Target, D-dopachrome decarboxylase from a sea star (Asteroidea): MPFCELNTSVPKAKVDESFVKEFSQLVANIVDGPEKGVTIQVNPDQIIIRAGSMEPSAIAEIHGYNPDYFTDVMREKWVVSLTSFLSEKLGITDHGRIIVSFHHKAPTHVGIFGKLVSQMKPK

Starting antibody Fv: VH: EVQLVQSGAEVKKPGSSVKVSCKASGGTFSKYAISWVRQAPGQGLEWMGVIIIFTGLTDYAQKFQGRVTITADESTSTAYMELSSLRSEDTAVYYCARDRDEVYTFGLAYWGQGTLVTVSS VL: NFMLTQPHSVSESPGKTVTISCTRSSGYFVSVFLQWYQQRPGSAPTTVIYRANERPSGVPDRFSGSIDSSSNSASLTISGLKTEDEADYYCQSVRLKGFHLVFGGGTKLTVL

A model of the two together, with the target as the first chain:
Amino acid sequence: MPFCELNTSVPKAKVDESFVKEFSQLVANIVDGPEKGVTIQVNPDQIIIRAGSMEPSAIAEIHGYNPDYFTDVMREKWVVSLTSFLSEKLGITDHGRIIVSFHHKAPTHVGIFGKLVSQMKPK
Amino acid sequence: EVQLVQSGAEVKKPGSSVKVSCKASGGTFSKYAISWVRQAPGQGLEWMGVIIIFTGLTDYAQKFQGRVTITADESTSTAYMELSSLRSEDTAVYYCARDRDEVYTFGLAYWGQGTLVTVSS
Amino acid sequence: NFMLTQPHSVSESPGKTVTISCTRSSGYFVSVFLQWYQQRPGSAPTTVIYRANERPSGVPDRFSGSIDSSSNSASLTISGLKTEDEADYYCQSVRLKGFHLVFGGGTKLTVL
């Protein structure tokens, strides 16, 4: 189940319901999985300075426990796909101002449904 | 002005290989992804593979895995597609195509003129 | 892995409006990764819509695109049909878990 946190200095008006819906669907497409397993949190209007500049920026943090989502090949696919989507939707044409970071967690360190993922039967 | 110019038509025998070139002009070659798409007579468009020049990453459609090799030469701004073990079913027009300035969308904004490859015994 | 399904052919009279559908077998259309191409006989394809609903320079505003509310289907709409619109039309998306481009099977538009 991927959880994606986006922090951006871009105004809230640019991250409306349509944006969040498409972001969730993009993540489902990237992992080739159901949207019901995707969680998106978007924080617009953030104060971000990068390389000494306050120009629009975005920081996407990708969290999850499924090792298949965090292989070398998959991380590159996340970066390419998210950079394209965020650049176009947020109007951030300098791709150096879009940062994607990965936070792969052990199943013993993620809980849902009141249980650790490590306590759930694999499918 | 963006242009993709491909090498000329080829006639090949079954079992041989073909290498089609695609010279790009207009813009910075290393910023783009180049896809190869073929079209058999009377048929639709069939994606063969892509090279993302910036990273050097390639990926191929499973149908062509093991028979296709896509490369790029930044010094000449030229991409290449080589298809081996040719069969009569490989008779098609082969296109190279380039992404728009948004290289990561994999949209095919600019197309080469096509290269007819005829495989006949 | 998903497939894109288009009607095999559509026809309509000059001056009328036609809609060509493109349906995903699984997953969702995301606007950034949805394109439409026009191909006339003997010619390379050309882009008529990119990013689901944007027109390249030189494409008339009678060409438009949309994604449905469930995001499993997309449409190319051509209003004020002209005889020069007679062509094959392809939708295209991408399997991001492999950088694989996916084309629809194509739709032959006949202007009668």

The site was largely helical and comprised two stretches of the target, around Glu22 to Asp32 and Met74 to Lys89, together with His95. Binder residues are marked VH or VL and numbered sequentially along each chain; unmarked residues belong to the target. All structures and changes in binding were computed predictions, not measurements.

In the starting design, VL Val30 and VL Phe33 of CDR-L1 lay against Leu26, and VL Arg51 formed a salt bridge with Glu88. CDR-L3 reached Ile30, Met74 and Lys77, and shared Val80 with CDR-H3. Each variant was compared with the best design up to that point, termed the working design.

The predicted verdict on valine in place of VL Lys97, in CDR-L3, was essentially unchanged binding. The lysine had rested against Met74 and made a backbone hydrogen bond to Lys77, whereas valine simply packed against Lys77. The old contacts were apparently either minor or offset by the new one, and lysine was retained.

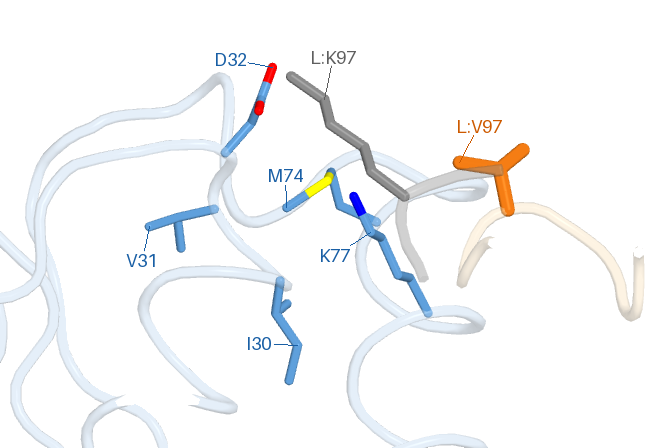
Valine (orange) in place of VL Lys97 (gray), with target residues including Met74 and Lys77 in blue. Each close-up shows one of several predicted models, with close polar atoms joined by dashes; the text counts only contacts that most of the models share.

Compared with the working design, the binder carrying valine in place of VL Phe29 showed little change in predicted affinity. Both residues only grazed Gln25 from this CDR-L1 position, suggesting that the ring contributed little. VL Tyr28 gained a hydrogen bond to the Glu35 backbone, while framework residues VL Ser69 and VL Ser71 lost theirs to Lys21 and Gln25. The mutation was not kept.

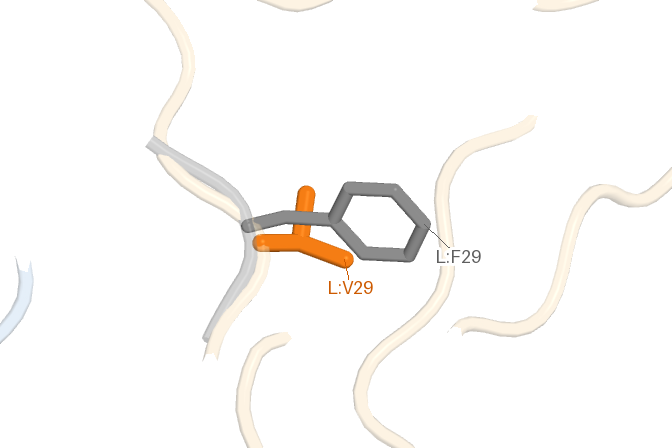
Valine in place of VL Phe29, with no target residue near enough to be drawn.

With glutamine in place of VL Leu96, in CDR-L3, modelled binding rose. Leucine had touched Ile30 and Ser81; glutamine kept Ile30 and exchanged Ser81 for Leu26 and Asn29. Its longer, polar-tipped side chain may have suited this mixed surface, although contacts also shifted elsewhere. VH Val103 met Ser84 and VL Phe33 met Ser81, while VL Val30 left Gln25 and the same framework hydrogen bonds disappeared. This variant became the working design.

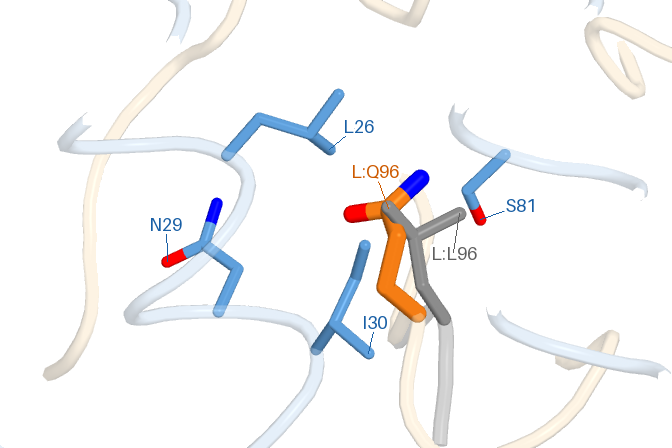
Glutamine in place of VL Leu96, beside target Leu26, Asn29, Ile30 and Ser81.

The next variant combined proline in place of VH Tyr104, serine in place of VL Tyr28, isoleucine in place of VL Val30 and leucine in place of VL Gln96. The computed verdict was improved binding. VL Ile30 kept the valine's contacts with Glu22, Leu26 and Phe85 and added Gln25, consistent with fuller packing of a partly hydrophobic patch. VL Ser28 gave up the tyrosine's packing against Ala28, Asn29 and Glu35 but preserved the backbone hydrogen bond to Asn29. VH Pro104 stayed on Val80 without the earlier backbone bond to Ser84, and VL Leu96 touched Asn29, Ile30 and Ser81. This comparison could not apportion the gain. All four mutations were carried forward, returning VL position 96 to its starting residue.

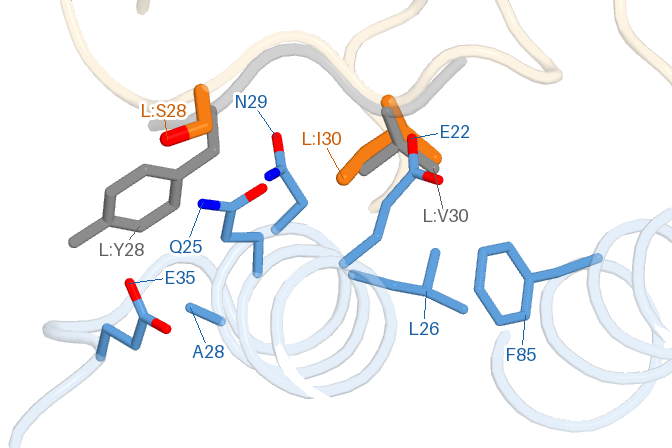
Isoleucine in place of VL Val30 and serine in place of VL Tyr28, near target Glu22, Gln25, Leu26, Asn29 and Phe85.

A binder carrying valine in place of VH Pro104, valine in place of VL Ile30, tyrosine in place of VL Lys97 and glutamate in place of VL Phe99 showed a large loss of predicted affinity and was set aside. It could not be placed reliably on the target, so its contacts were unknown. VL Phe99 had covered Lys77 and Val80, and a carboxylate would probably replace that nonpolar packing poorly, but any of the mutations could have contributed.

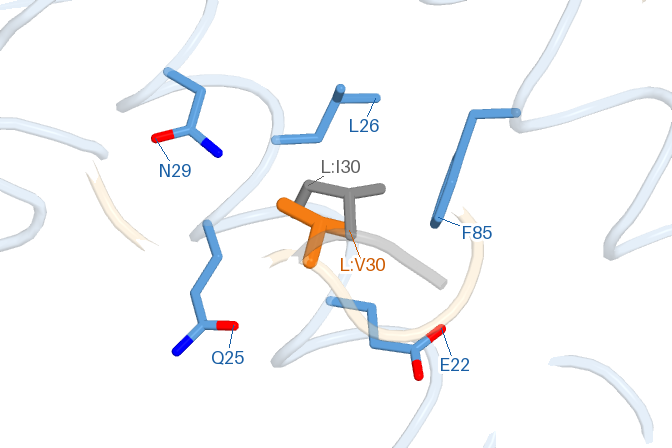
Valine in place of VL Ile30, with target Glu22, Gln25, Leu26, Asn29 and Phe85.

With serine in place of VH Phe106, glycine in place of VL Ser31, arginine in place of VL Glu54 and valine in place of VL Leu96, predicted binding fell sharply. No dependable model of the complex emerged. Previously, VH Phe106 had contacted Val80, VL Ser31 had hydrogen-bonded to Glu22 and Lys89, and VL Leu96 had lain against Ile30. Shrinking all three plausibly outweighed any benefit of reversing the negative charge of VL Glu54 near Glu88. None was adopted.

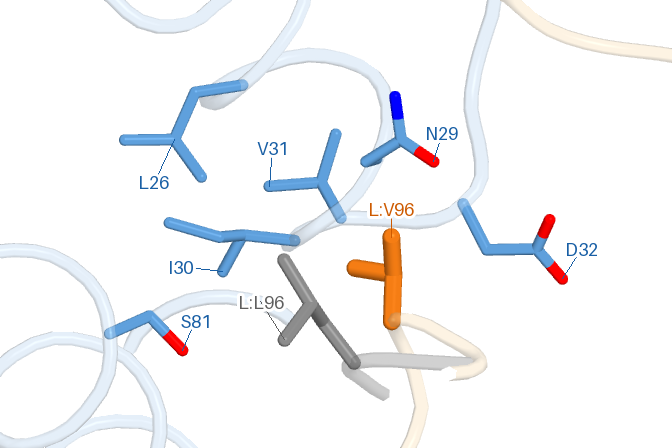
Valine in place of VL Leu96, superimposed on the working design's pose near target Asn29, Ile30 and Ser81.

For leucine in place of VH Ile52, in CDR-H2, the verdict was about the same predicted binding. Isoleucine had made no persistent contact, and leucine only brushed Val80. The position seemed too peripheral for this change in branching to matter, and isoleucine remained.

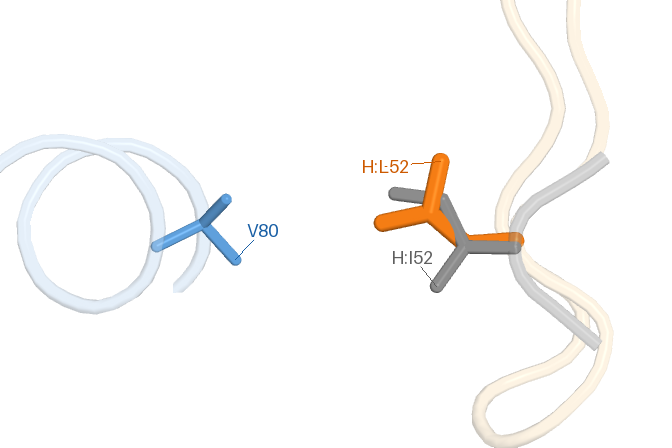
Leucine in place of VH Ile52, with target Val80.

Relative to the working design, the binder carrying tyrosine in place of VL Ile30 showed a large loss of computed affinity. Isoleucine had fitted among Glu22, Gln25, Leu26 and Phe85, whereas the variant's placement was uncertain. The likeliest explanation was that this space could not accommodate a long, rigid aromatic side chain. The mutation was discarded.

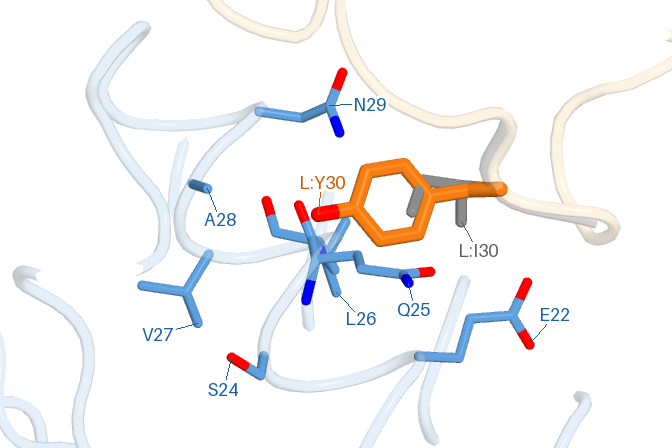
Tyrosine in place of VL Ile30, superimposed on the working design's pose near target Glu22, Gln25, Leu26 and Asn29.

With valine in place of VL Ile30 as the only mutation, predicted binding fell. Valine touched the same target residues but, being one methylene smaller, presumably filled the space less completely. Together with the tyrosine result, this suggested a narrow size preference and supported a role for isoleucine in the earlier combined gain. Isoleucine was retained.

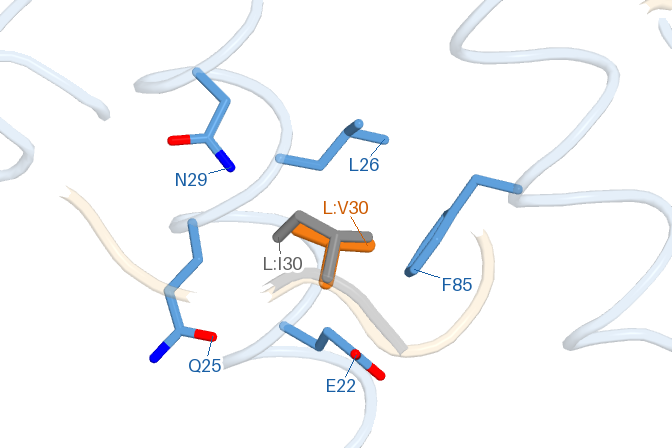
Valine in place of VL Ile30, among target Glu22, Gln25, Leu26 and Phe85.

Another variant had histidine in place of both VH Val103 and VH Pro104, alanine in place of VL Ser28 and glutamine in place of VL Arg51. The modelled verdict was reduced binding. Both histidines made backbone hydrogen bonds to Ser84, and VH His103 also bonded to Ser87 and His95, but neither preserved the packing on Val80. VL Gln51 still touched Glu88 without the salt bridge. VL Ala28 reproduced the serine's contacts, although VL Arg24 lost a hydrogen bond to Asn29. The new polar contacts apparently did not repay these losses, and the working design stood.

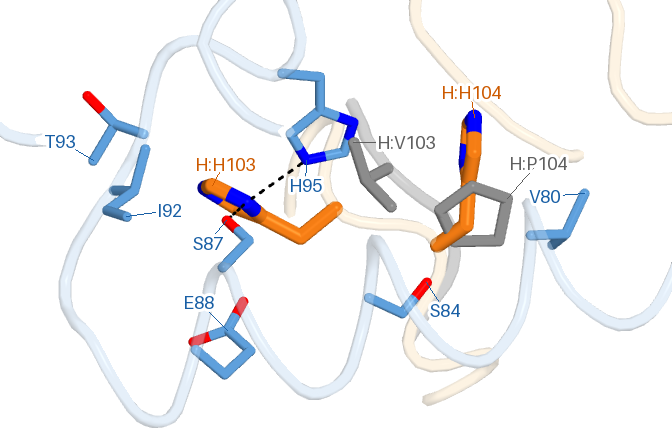
Histidine in place of VH Val103 and VH Pro104, with the earlier binder overlaid on the new pose, near target Val80, Ser84, Ser87 and His95.

Compared with the working design, the binder carrying histidine in place of VL Gly98, in CDR-L3, showed a large gain in predicted affinity. Direct contacts did not explain it, since histidine, like glycine, only skimmed Lys77. Elsewhere, VH Val103 and VH Pro104 gained backbone hydrogen bonds to Ser84, VL Phe33 regained contact with Ser81, and VL Lys97 lost its backbone bond to Lys77. Replacing a flexible glycine may have steadied the loop and adjusted how both chains sat. This variant became the working design.

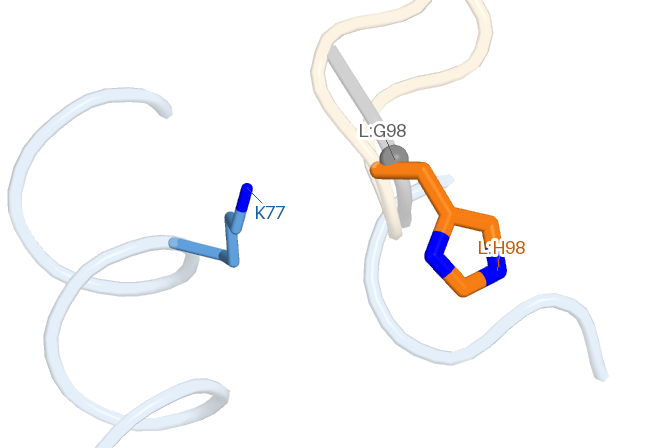
Histidine in place of VL Gly98, with target Lys77.

For lysine in place of both VH Leu57 and VL Arg51, tryptophan in place of VL Lys97 and methionine in place of VL Phe99, the predicted verdict was reduced binding. VH Lys57 turned packing against Glu76 into a salt bridge, VL Trp97 extended to Val31 and Tyr69, and VL Lys51 and VL Met99 kept their predecessors' partners. VH Arg100 also gained a salt bridge to Glu88. However, VH Asp59 lost its salt bridge to Lys77, VH Val103 its bond to Ser84 and VL Phe33 its contact with Ser81. These losses may have outweighed the additions, and the variant was dropped.

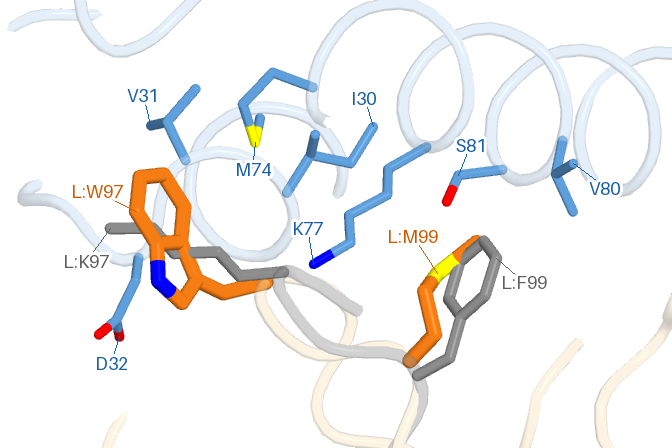
Tryptophan in place of VL Lys97 and methionine in place of VL Phe99, near target Val31, Asp32, Met74, Lys77 and Val80.

With phenylalanine in place of VH Asp59, lysine in place of VL Arg51, tyrosine in place of VL Leu96 and histidine in place of VL Phe99, computed binding fell steeply. The bound arrangement could not be established. Phenylalanine could not preserve the salt bridge to Lys77, tyrosine may have crowded Ile30 and Ser81, and histidine offered Val80 a more polar ring. These possible causes were not separated, and no mutation was kept.

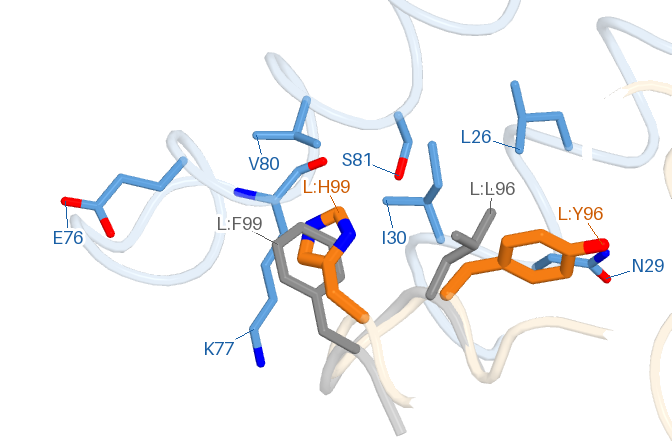
Tyrosine in place of VL Leu96 and histidine in place of VL Phe99, near target Asn29, Ile30, Lys77, Val80 and Ser81.

The verdict on lysine in place of VL Ser31, in CDR-L1, was roughly unchanged predicted binding. The backbone hydrogen bond to Glu22 survived, while the serine's side-chain bonds to Glu22 and Lys89 gave way to packing against Glu22. Attraction to that glutamate may have balanced repulsion from nearby Lys89. Serine stayed.

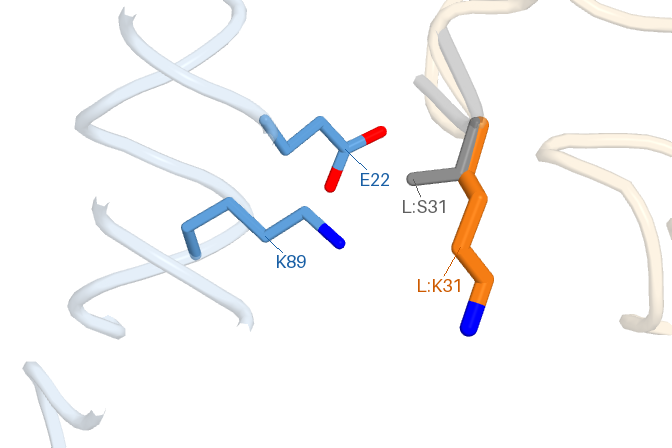
Lysine in place of VL Ser31, with target Glu22 and Lys89.

Against the working design, the binder carrying histidine in place of VH Asp101, in CDR-H3, showed no clear change in modelled affinity. A negative charge near Glu88 was replaced by a marginal contact, VH Thr105 came to touch Glu88, and VL Glu54 no longer lay close to it. These like-charge pairings had apparently cost little, perhaps because solvent screened them. Aspartate was retained.

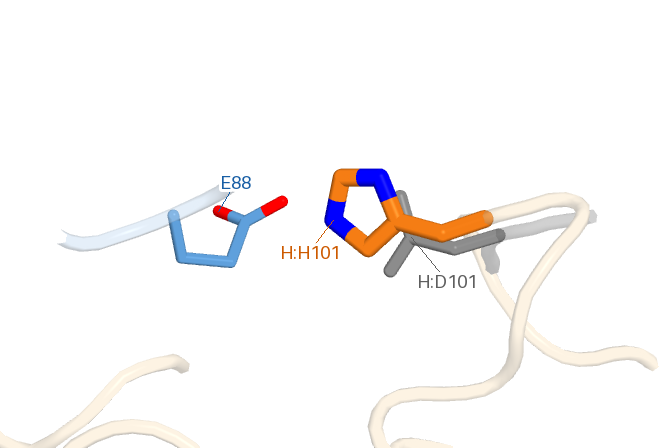
Histidine in place of VH Asp101, with target Glu88.

The best design overall differed from the start by VH Pro104, VL Ser28, VL Ile30 and VL His98. It was predicted to bind far better than the starting design, and its interface was modelled with confidence.

Final design: VH: EVQLVQSGAEVKKPGSSVKVSCKASGGTFSKYAISWVRQAPGQGLEWMGVIIIFTGLTDYAQKFQGRVTITADESTSTAYMELSSLRSEDTAVYYCARDRDEVPTFGLAYWGQGTLVTVSS VL: NFMLTQPHSVSESPGKTVTISCTRSSGSFISVFLQWYQQRPGSAPTTVIYRANERPSGVPDRFSGSIDSSSNSASLTISGLKTEDEADYYCQSVRLKHFHLVFGGGTKLTVL

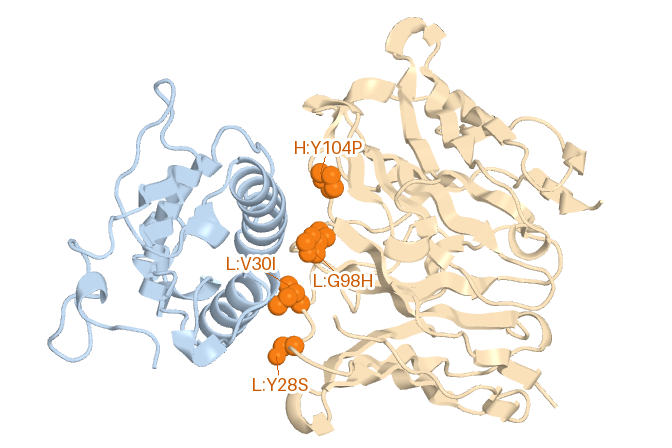
The whole final complex, with the target in pale blue, the binder in pale orange and side chains that differ from the start as orange spheres.

Taken together, the predictions favored a closely fitted aliphatic side chain against Leu26 and Phe85, with isoleucine preferred at VL position 30 over valine and especially tyrosine. They strongly favored histidine over glycine at VL position 98, probably for an indirect effect. VL position 96 accommodated leucine or glutamine beside target Ile30, and glutamine was preferred in the only direct comparison.

The favored interface also covered Val80 with nonpolar residues (VH Val103, VH Pro104, VH Phe106 and VL Phe99), paired VH Asp59 with Lys77 and VL Arg51 with Glu88, and made backbone hydrogen bonds to Glu22, Asn29 and Ser84. Support for that nonpolar cover and those salt bridges was less direct, because they were mutated only in combinations. On that evidence, the predictions argued against placing polar residues over Val80 or giving up established charge pairs, and showed little return from mutating the peripheral VL Phe29, VH Ile52 or VH Asp101.